# Substitutions in a nanobody against ribosome-binding factor A

The target, ribosome-binding factor A from Chlorobiales: MSIRTDKVSSLLQRELSAIFEKELPRSGPLVTVTEVRMTADLGIARVYVSVIGSEAQRAEVMEYLDAENKMIRKTLSAKIRHQFRRIPELEFYEDRLFEQANRIEQLLKSVKPARDEEQH

The starting binder, a nanobody of 123 residues: QVQLVESGGGLVQAGGSLRLSCAASGFGDNIFAMGWYRQAPGKEREFVAAIKLFSGSTYYADSVKGRFTISRDNAKNTVYLQMNSLKPEDTAVYYCAVMPVPSGGSRRLKEYWGQGTQVTVSS

Predicted complex (target, then binder):
């Protein structure tokens, strides 16, 4: 991955984060843009999001992002049009690494002993 | 076509160190993250550590923080787990996992698993 694609990825992560903060309900599950990866031709931005919530809430958020893809891209375009000749297509993916590392899914779904990570 | 090759497991005394490696082939440049899970007999498989291959961001279970370090070699699609200050509780089969970037119609990240390598820590 080139220095140019790294810089674009960082810019898009910041701008998409701002869009999500403004456009998503504040009462809903927490949605975080954790990473943006550009394709080498800068034609596609792969946007990874973390959703803190139930499995149903995570599915609903991912469906919403897919359904609103064009509008999110339009909003992004309005913010960065001065810096890009062509605005990338957006692809949204769920990033579950935060949940796995912090065992959030287990806390939401199971009756697990409080000290299980140090089980002997 | 796709392949995960794990190595580095073995028997070590408590307080010792081991280094695991996992090489992924057949995925090209389309790997989002790689990592390690472990499973002791009679217990559920648990997350140990992961690294994102693009950013290098790392994630660790609380039980291994400060003792284990995950690192990457993107040129080889290979990750390493340096395990220091090993405890008998770390005894388990360690599985390499890969999360490729989906292709086709799927937008969900799926995990592919290796066959596992045994780590045994004696007291």
């Amino acid at each position: 991955m080139s220095i140019r694609t790294d810089k674009v990825s960082s810019l898009l992560q910041r701008e998409l984060s701002a869009i999500f903060e403004k456009e998503l309900p504040r009462s809903g599950p927490l949605v975080t843009v954790t990473e943006v990866r550009m394709t080498a031709d800068l034609g596609i931005a792969r946007v990874y999001v973390s959703v803190i919530g139930s499995e149903a809430q995570r599915a609903e958020v991912m469906e919403y992002l897919d359904a609103e893809n064009k509008m999110i891209r339009k909003t992004l375009s309005a913010k960065i049009r001065h810096q890009f000749r062509r605005i990338p297509e957006l692809e949204f993916y769920e990033d579950r690494l935060f949940e796995q590392a912090n065992r959030i899914e287990q806390l939401l779904k199971s009756v697990k002993p409080a000290r299980d990570e140090e089980q002997h | 076509q796709v392949q995960l090759v794990e190595s580095g497991g073995g028997l070590v005394q408590a307080g010792g160190s081991l280094r695991l490696s996992c090489a992924a082939s057949g995925f090209g440049d389309n790997i989002f993250a790689m990592g390690w899970y472990r499973q002791a007999p009679g217990k559920e498989r648990e997350f140990v550590a992961a690294i994102k291959l693009f950013s290098g961001s790392t994630y660790y279970a609380d039980s291994v923080k400060g003792r284990f370090t995950i690192s990457r070699d993107n040129a080889k699609n290979t990750v390493y787990l340096q395990m220091n200050s090993l405890k008998p509780e770390d005894t388990a089969v360690y599985y390499c996992a890969v999360m490729p970037v989906p292709s086709g119609g799927s937008r969900r990240l799926k995990e592919y698993w290796g066959q596992g390598t045994q780590v045994t820590v004696s007291s």

The site spans target strands carrying E35, R37, R46, Y48 and Y93, the loop residue D95, and a helix carrying L97, F98, Q100 and A101. Numbering runs sequentially along each chain and follows no antibody scheme. Every complex here is a computed model, and every outcome is a prediction drawn from it rather than a measurement.

1. In the binder's CDR2, F54 rests against target M1, E35 and R37. What does adding a hydroxyl with F54Y do? The candidate comes out behind in the prediction, so the starting design remains the running best. The binder shifts, Y54 keeps R37 and hydrogen-bonds to target S9, and binder R107 meets target D66. Accommodating the hydroxyl may cost more at M1 and E35 than the new bond returns.

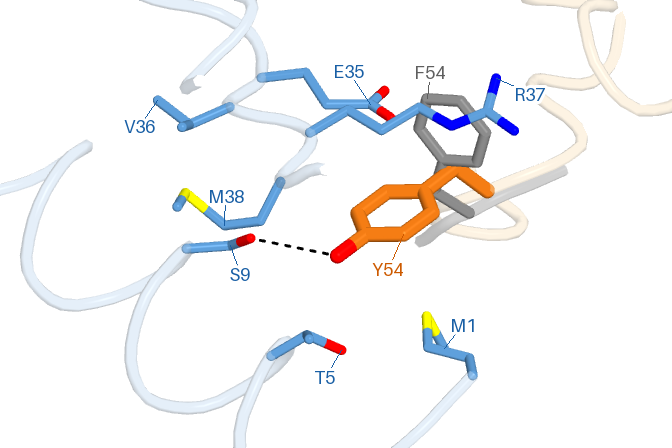
F54Y near target M1, S9, E35 and R37, with the old side chain gray, the new one orange and target residues blue. Only one of the repeated predictions is pictured each time, with dashes for its possible hydrogen bonds; some don't hold up in repeat predictions, and the text doesn't count them.

2. Binder Y59, also in CDR2, lies against L97 on the target helix. How does Y59M, trading the ring for a flexible hydrophobic chain, compare? Predicted affinity is far lower, and Y59 stays. The model cannot place this binder reliably, so there are no new contacts to read. A broad, rigid ring may give the helix support that methionine cannot.

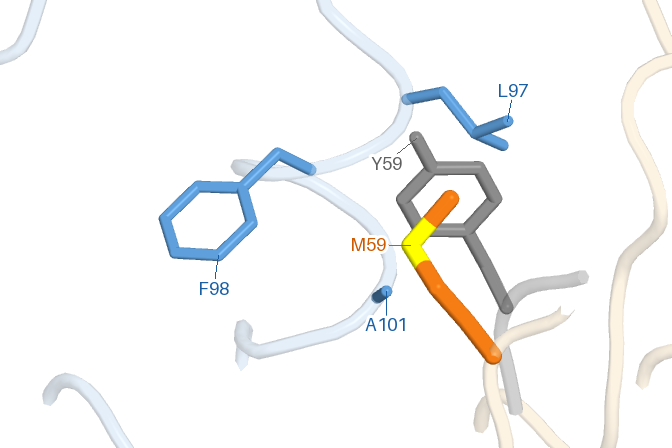
Y59M beside target L97, F98 and A101.

3. In CDR1, binder F32 touches target Y48 and D95. What happens with the smaller, aliphatic side chain of F32L? The modelled interaction gets much weaker, and the substitution is dropped. No dependable arrangement of the complex emerges. Hydrophobicity alone seems insufficient here, perhaps because a flat ring fits better beside target Y48.

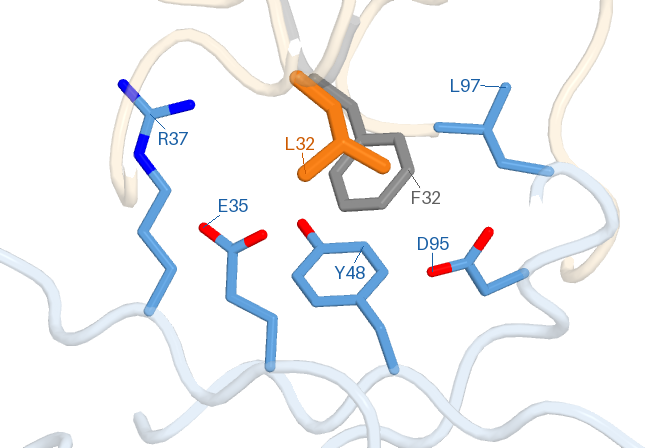
F32L among target E35, R37, Y48, D95 and L97.

4. Binder R107 in CDR3 only grazes target D66, F92, Y93 and E94. What comes of removing its side chain with R107G? This candidate comes out ahead in the prediction and becomes the running best. G107 forms backbone-to-backbone hydrogen bonds with target F92 and E94, and the backbone of binder G105 bonds to target Y93, although binder F54 leaves target E35. Shedding a poorly engaged arginine probably lets the loop settle along the target strand.

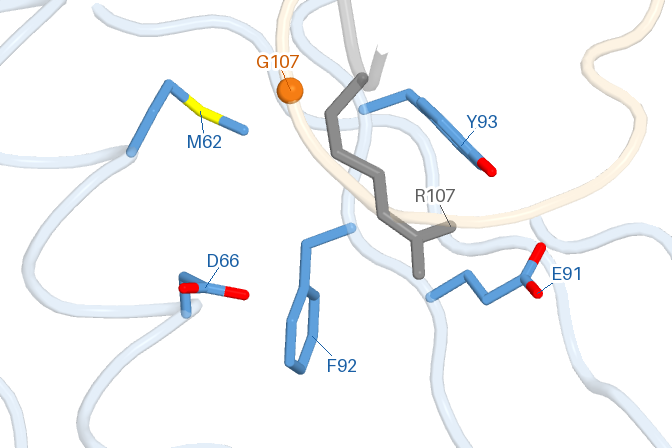
R107G with target M62, D66, E91, F92 and Y93.

5. Binder L53 in CDR2 has no lasting contact with the target. Where does the polar substitution L53Q leave the design? Predicted affinity is higher, making R107G+L53Q the running best. The binder repositions, but Q53 has no steady partner either, so the contacts do not explain the gain. Glutamine may simply suit a position facing solvent.

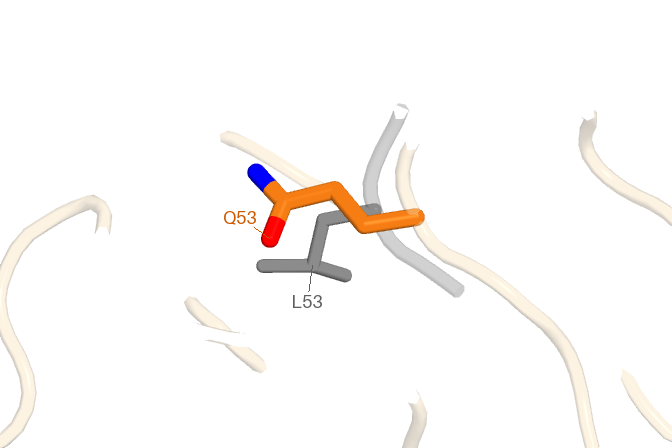
L53Q, with no target residue near enough to be drawn.

6. In CDR2, binder K52 forms salt bridges with target E35 and D95 and leans on L97. How does K52R, which keeps the positive charge, fare? The modelled interaction gets weaker, and lysine is retained. Arginine holds the same partners in a shifted complex, while the backbone of binder I31 bonds to target R37 and binder F54 regains target E35. These contacts do not account for the loss, though the bulkier charged group may fit less comfortably.

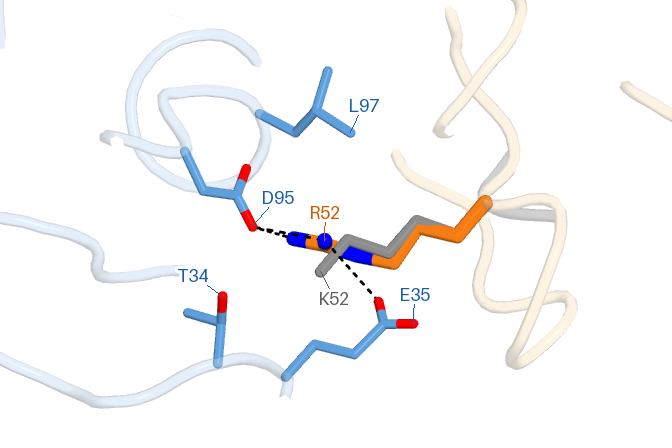
K52R near target T34, E35, D95 and L97.

7. Binder F54 now lies against target R37. What is the effect of F54L at this CDR2 position? It falls behind the running best in the prediction and is set aside. Leucine still touches R37, with the binder somewhat displaced. Taken with F54Y, this suggests a preference for an unsubstituted aromatic ring, whose flat face can lie along an arginine.

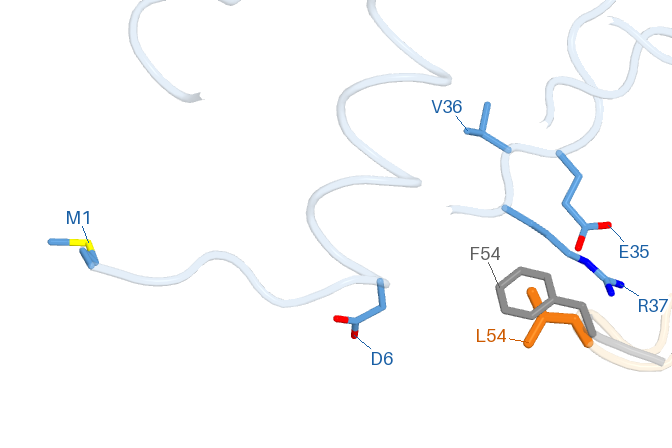
F54L with target M1, D6, E35, V36 and R37.

8. Binder P100 constrains the CDR3 backbone without steadily touching the target. What follows from P100S? The modelled interaction gets stronger, and the running best becomes R107G+L53Q+P100S. Serine makes no stable contact itself, but the complex rearranges: binder N30 hydrogen-bonds to target R46, binder F32 reaches target L97, and binder Y59 reaches target A101. Backbone bonds from binder G104 to target Y93, and from binder G107 to target F92 and E94, are lost. A freer loop plausibly allows a better overall seating that outweighs them.

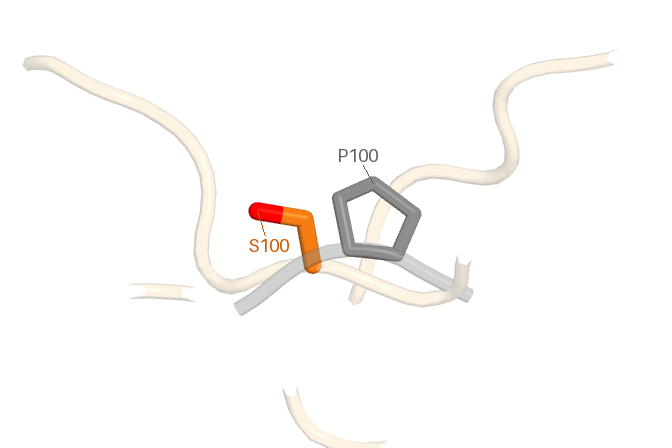
P100S, with no target residue within drawing distance.

9. Binder G107 in CDR3 now just brushes target F92 and Y93. How does the large ring of G107Y affect things? Predicted affinity is essentially unchanged, so glycine stays. Y107 rests on target M62 and E63 and restores the backbone bond to E94. However, as the binder moves, its Y59 loses target A101 and its D62 approaches the like-charged target E105. Gains and losses appear to cancel, and bulk alone was probably not arginine's drawback here.

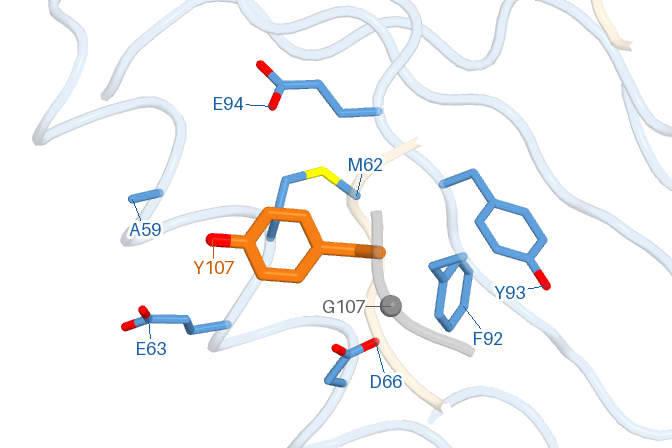
G107Y beside target M62, E63, F92, Y93 and E94.

10. Binder S55 in CDR2 makes only glancing contact with target E35. What does the extra methyl group of S55T do? The candidate is about level in the prediction and is not carried forward. T55 sits against E35, but binder A50 loses target L97, and binder R108 nears the similarly positive target R96. These changes may offset the added packing.

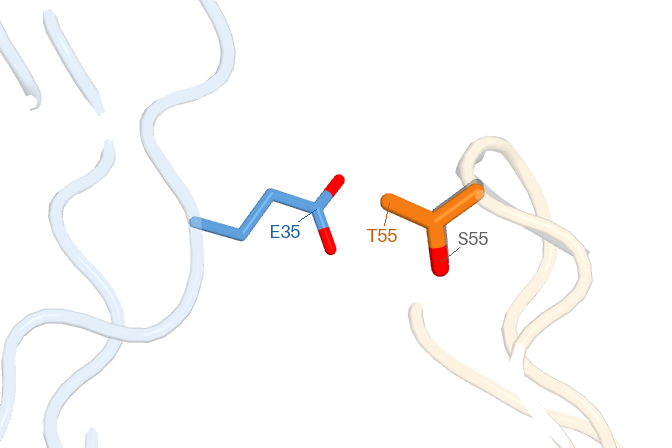
S55T next to target E35.

11. In the running best, binder K52 of CDR2 pairs with target D95 and touches L97. How does K52H compare? Predicted affinity is lower, and K52 remains. Histidine offers D95 a hydrogen bond in place of the salt bridge, and in the shifted complex neither it nor binder F32 reaches L97. Like charges also draw together, binder E46 with target E105 and binder R108 with target R96. Alongside K52R, this shorter, mostly neutral residue suggests that both lysine's charge and its slender reach matter.

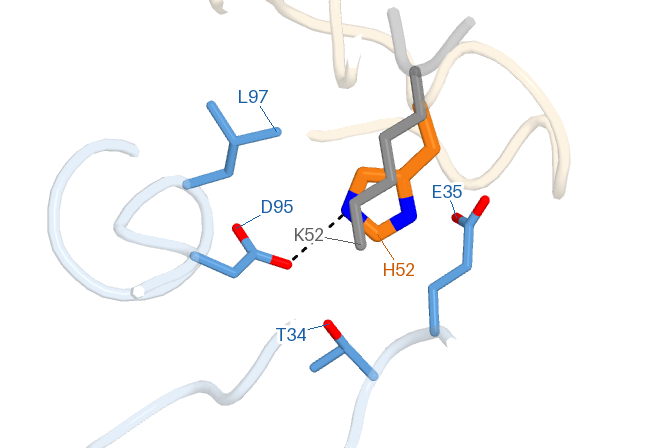
K52H among target T34, E35, D95 and L97.

12. Binder Y59 in CDR2 now covers target L97, F98 and A101. What happens when Y59K puts a long, charged side chain there? The candidate comes out far behind in the prediction and is discarded. K59 keeps only F98, binder Y37 loses its hydrogen bond to target Q100, and binder F47 loses target A101. The displaced binder adds contacts from its A33 to target L97 and from its K52 to target F98, while its R108 nears target R96. As with methionine, the likely problem is losing a ring that spans this nonpolar patch.

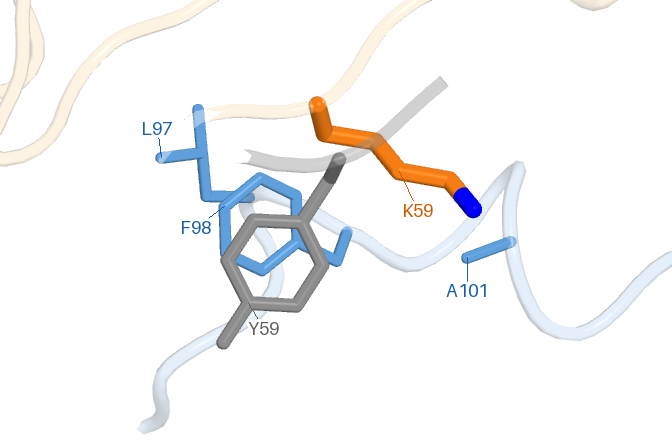
Y59K with target L97, F98 and A101.

13. In CDR3, binder V101 nestles against target R46 and Y93. What does the polar ring of V101H bring? The modelled interaction gets weaker, so valine is kept. Histidine retains both partners and adds packing and a hydrogen bond with target Y48, while binder K52 regains its salt bridge to target E35. Binder L109 loses Y48, however, so the larger residue may be displacing useful hydrophobic packing.

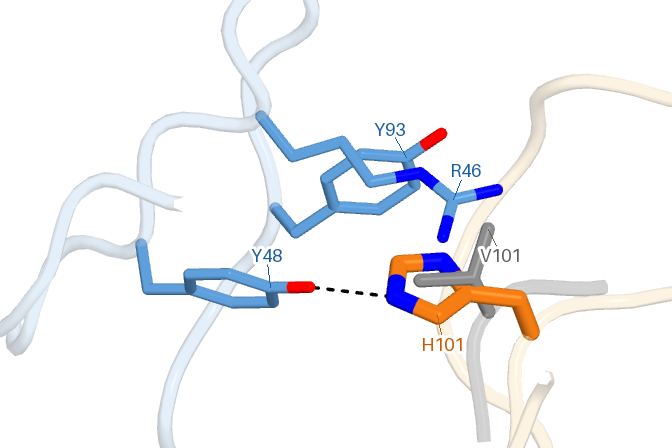
V101H near target R46, Y48 and Y93.

14. With binder V101 still against target R46 and Y93, how does the flexible amide of V101Q fare? Predicted affinity is much lower, and the running best stands. Glutamine touches the same residues, and binder K52 again bridges to target E35, so the contacts leave the drop unexplained. Both replacements are larger and more polar than valine, which suggests a preference for a compact hydrophobic group.

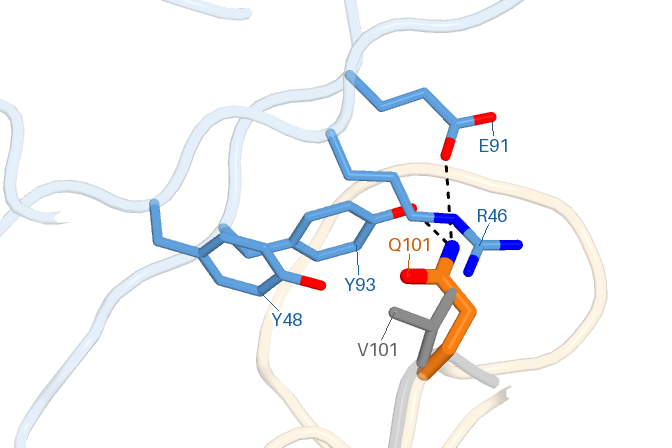
V101Q beside target R46, Y48, E91 and Y93.

15. Binder F32 in CDR1 now contacts target Y48, L97 and the acidic D95. What results from placing a positive charge there with F32R? It lands far behind in the prediction, and F32 stays. The model finds no trustworthy placement, so new contacts cannot be assigned. Together with F32L, this points to aromatic packing that a possible salt bridge cannot replace.

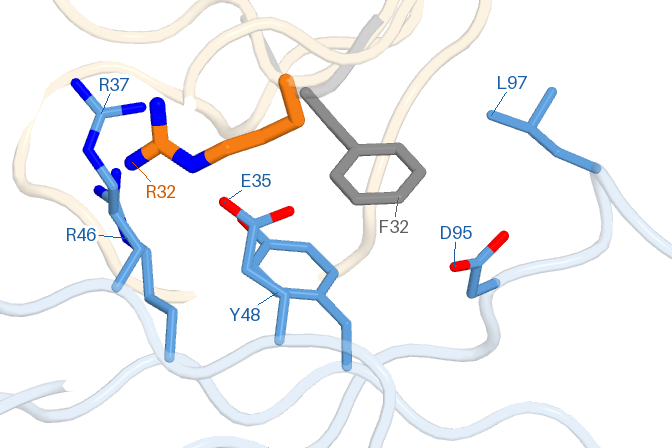
F32R laid onto the earlier design's pose, with target E35, R37, R46, Y48, D95 and L97.

The best design overall is R107G+L53Q+P100S, far ahead of the start in the prediction and with a confidently modelled interface: QVQLVESGGGLVQAGGSLRLSCAASGFGDNIFAMGWYRQAPGKEREFVAAIKQFSGSTYYADSVKGRFTISRDNAKNTVYLQMNSLKPEDTAVYYCAVMSVPSGGSGRLKEYWGQGTQVTVSS

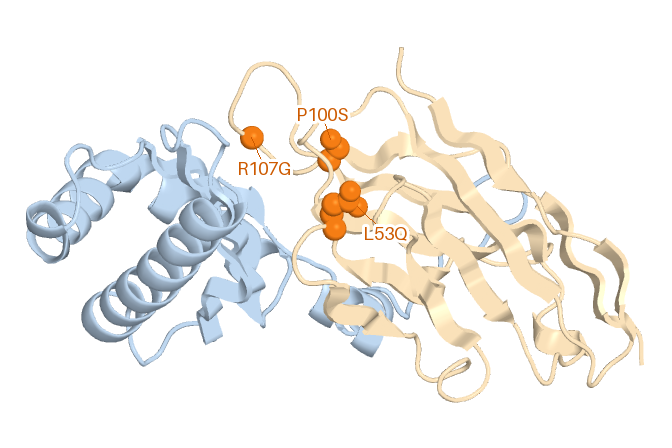
The whole final complex, with the target pale blue, the binder pale orange and the side chains that differ from the start as orange spheres.

The predictions favor a binder that surrounds target L97, here with its F32, A50, K52, Y59 and M99, while framework Y37 and F47 hold the same helix around Q100. Along the target strands, binder F54 meets R37, binder D29 and N30 hydrogen-bond to R46, and binder V101 and L109 together cover R46, Y48 and Y93. Binder R108 adds a salt bridge to target D66.

Among the binder side chains tried, the predictions prefer phenylalanine at 32 and 54, tyrosine at 59, lysine at 52 facing target D95, and compact valine at 101. The gains come from positions whose side chains had little or no contact: glutamine at 53, serine at 100 and glycine at 107, where tyrosine does about as well. The predictions argue against removing the interface rings, exchanging the lysine even for arginine, or putting a larger polar residue at 101, and added contacts alone do not ensure higher predicted affinity.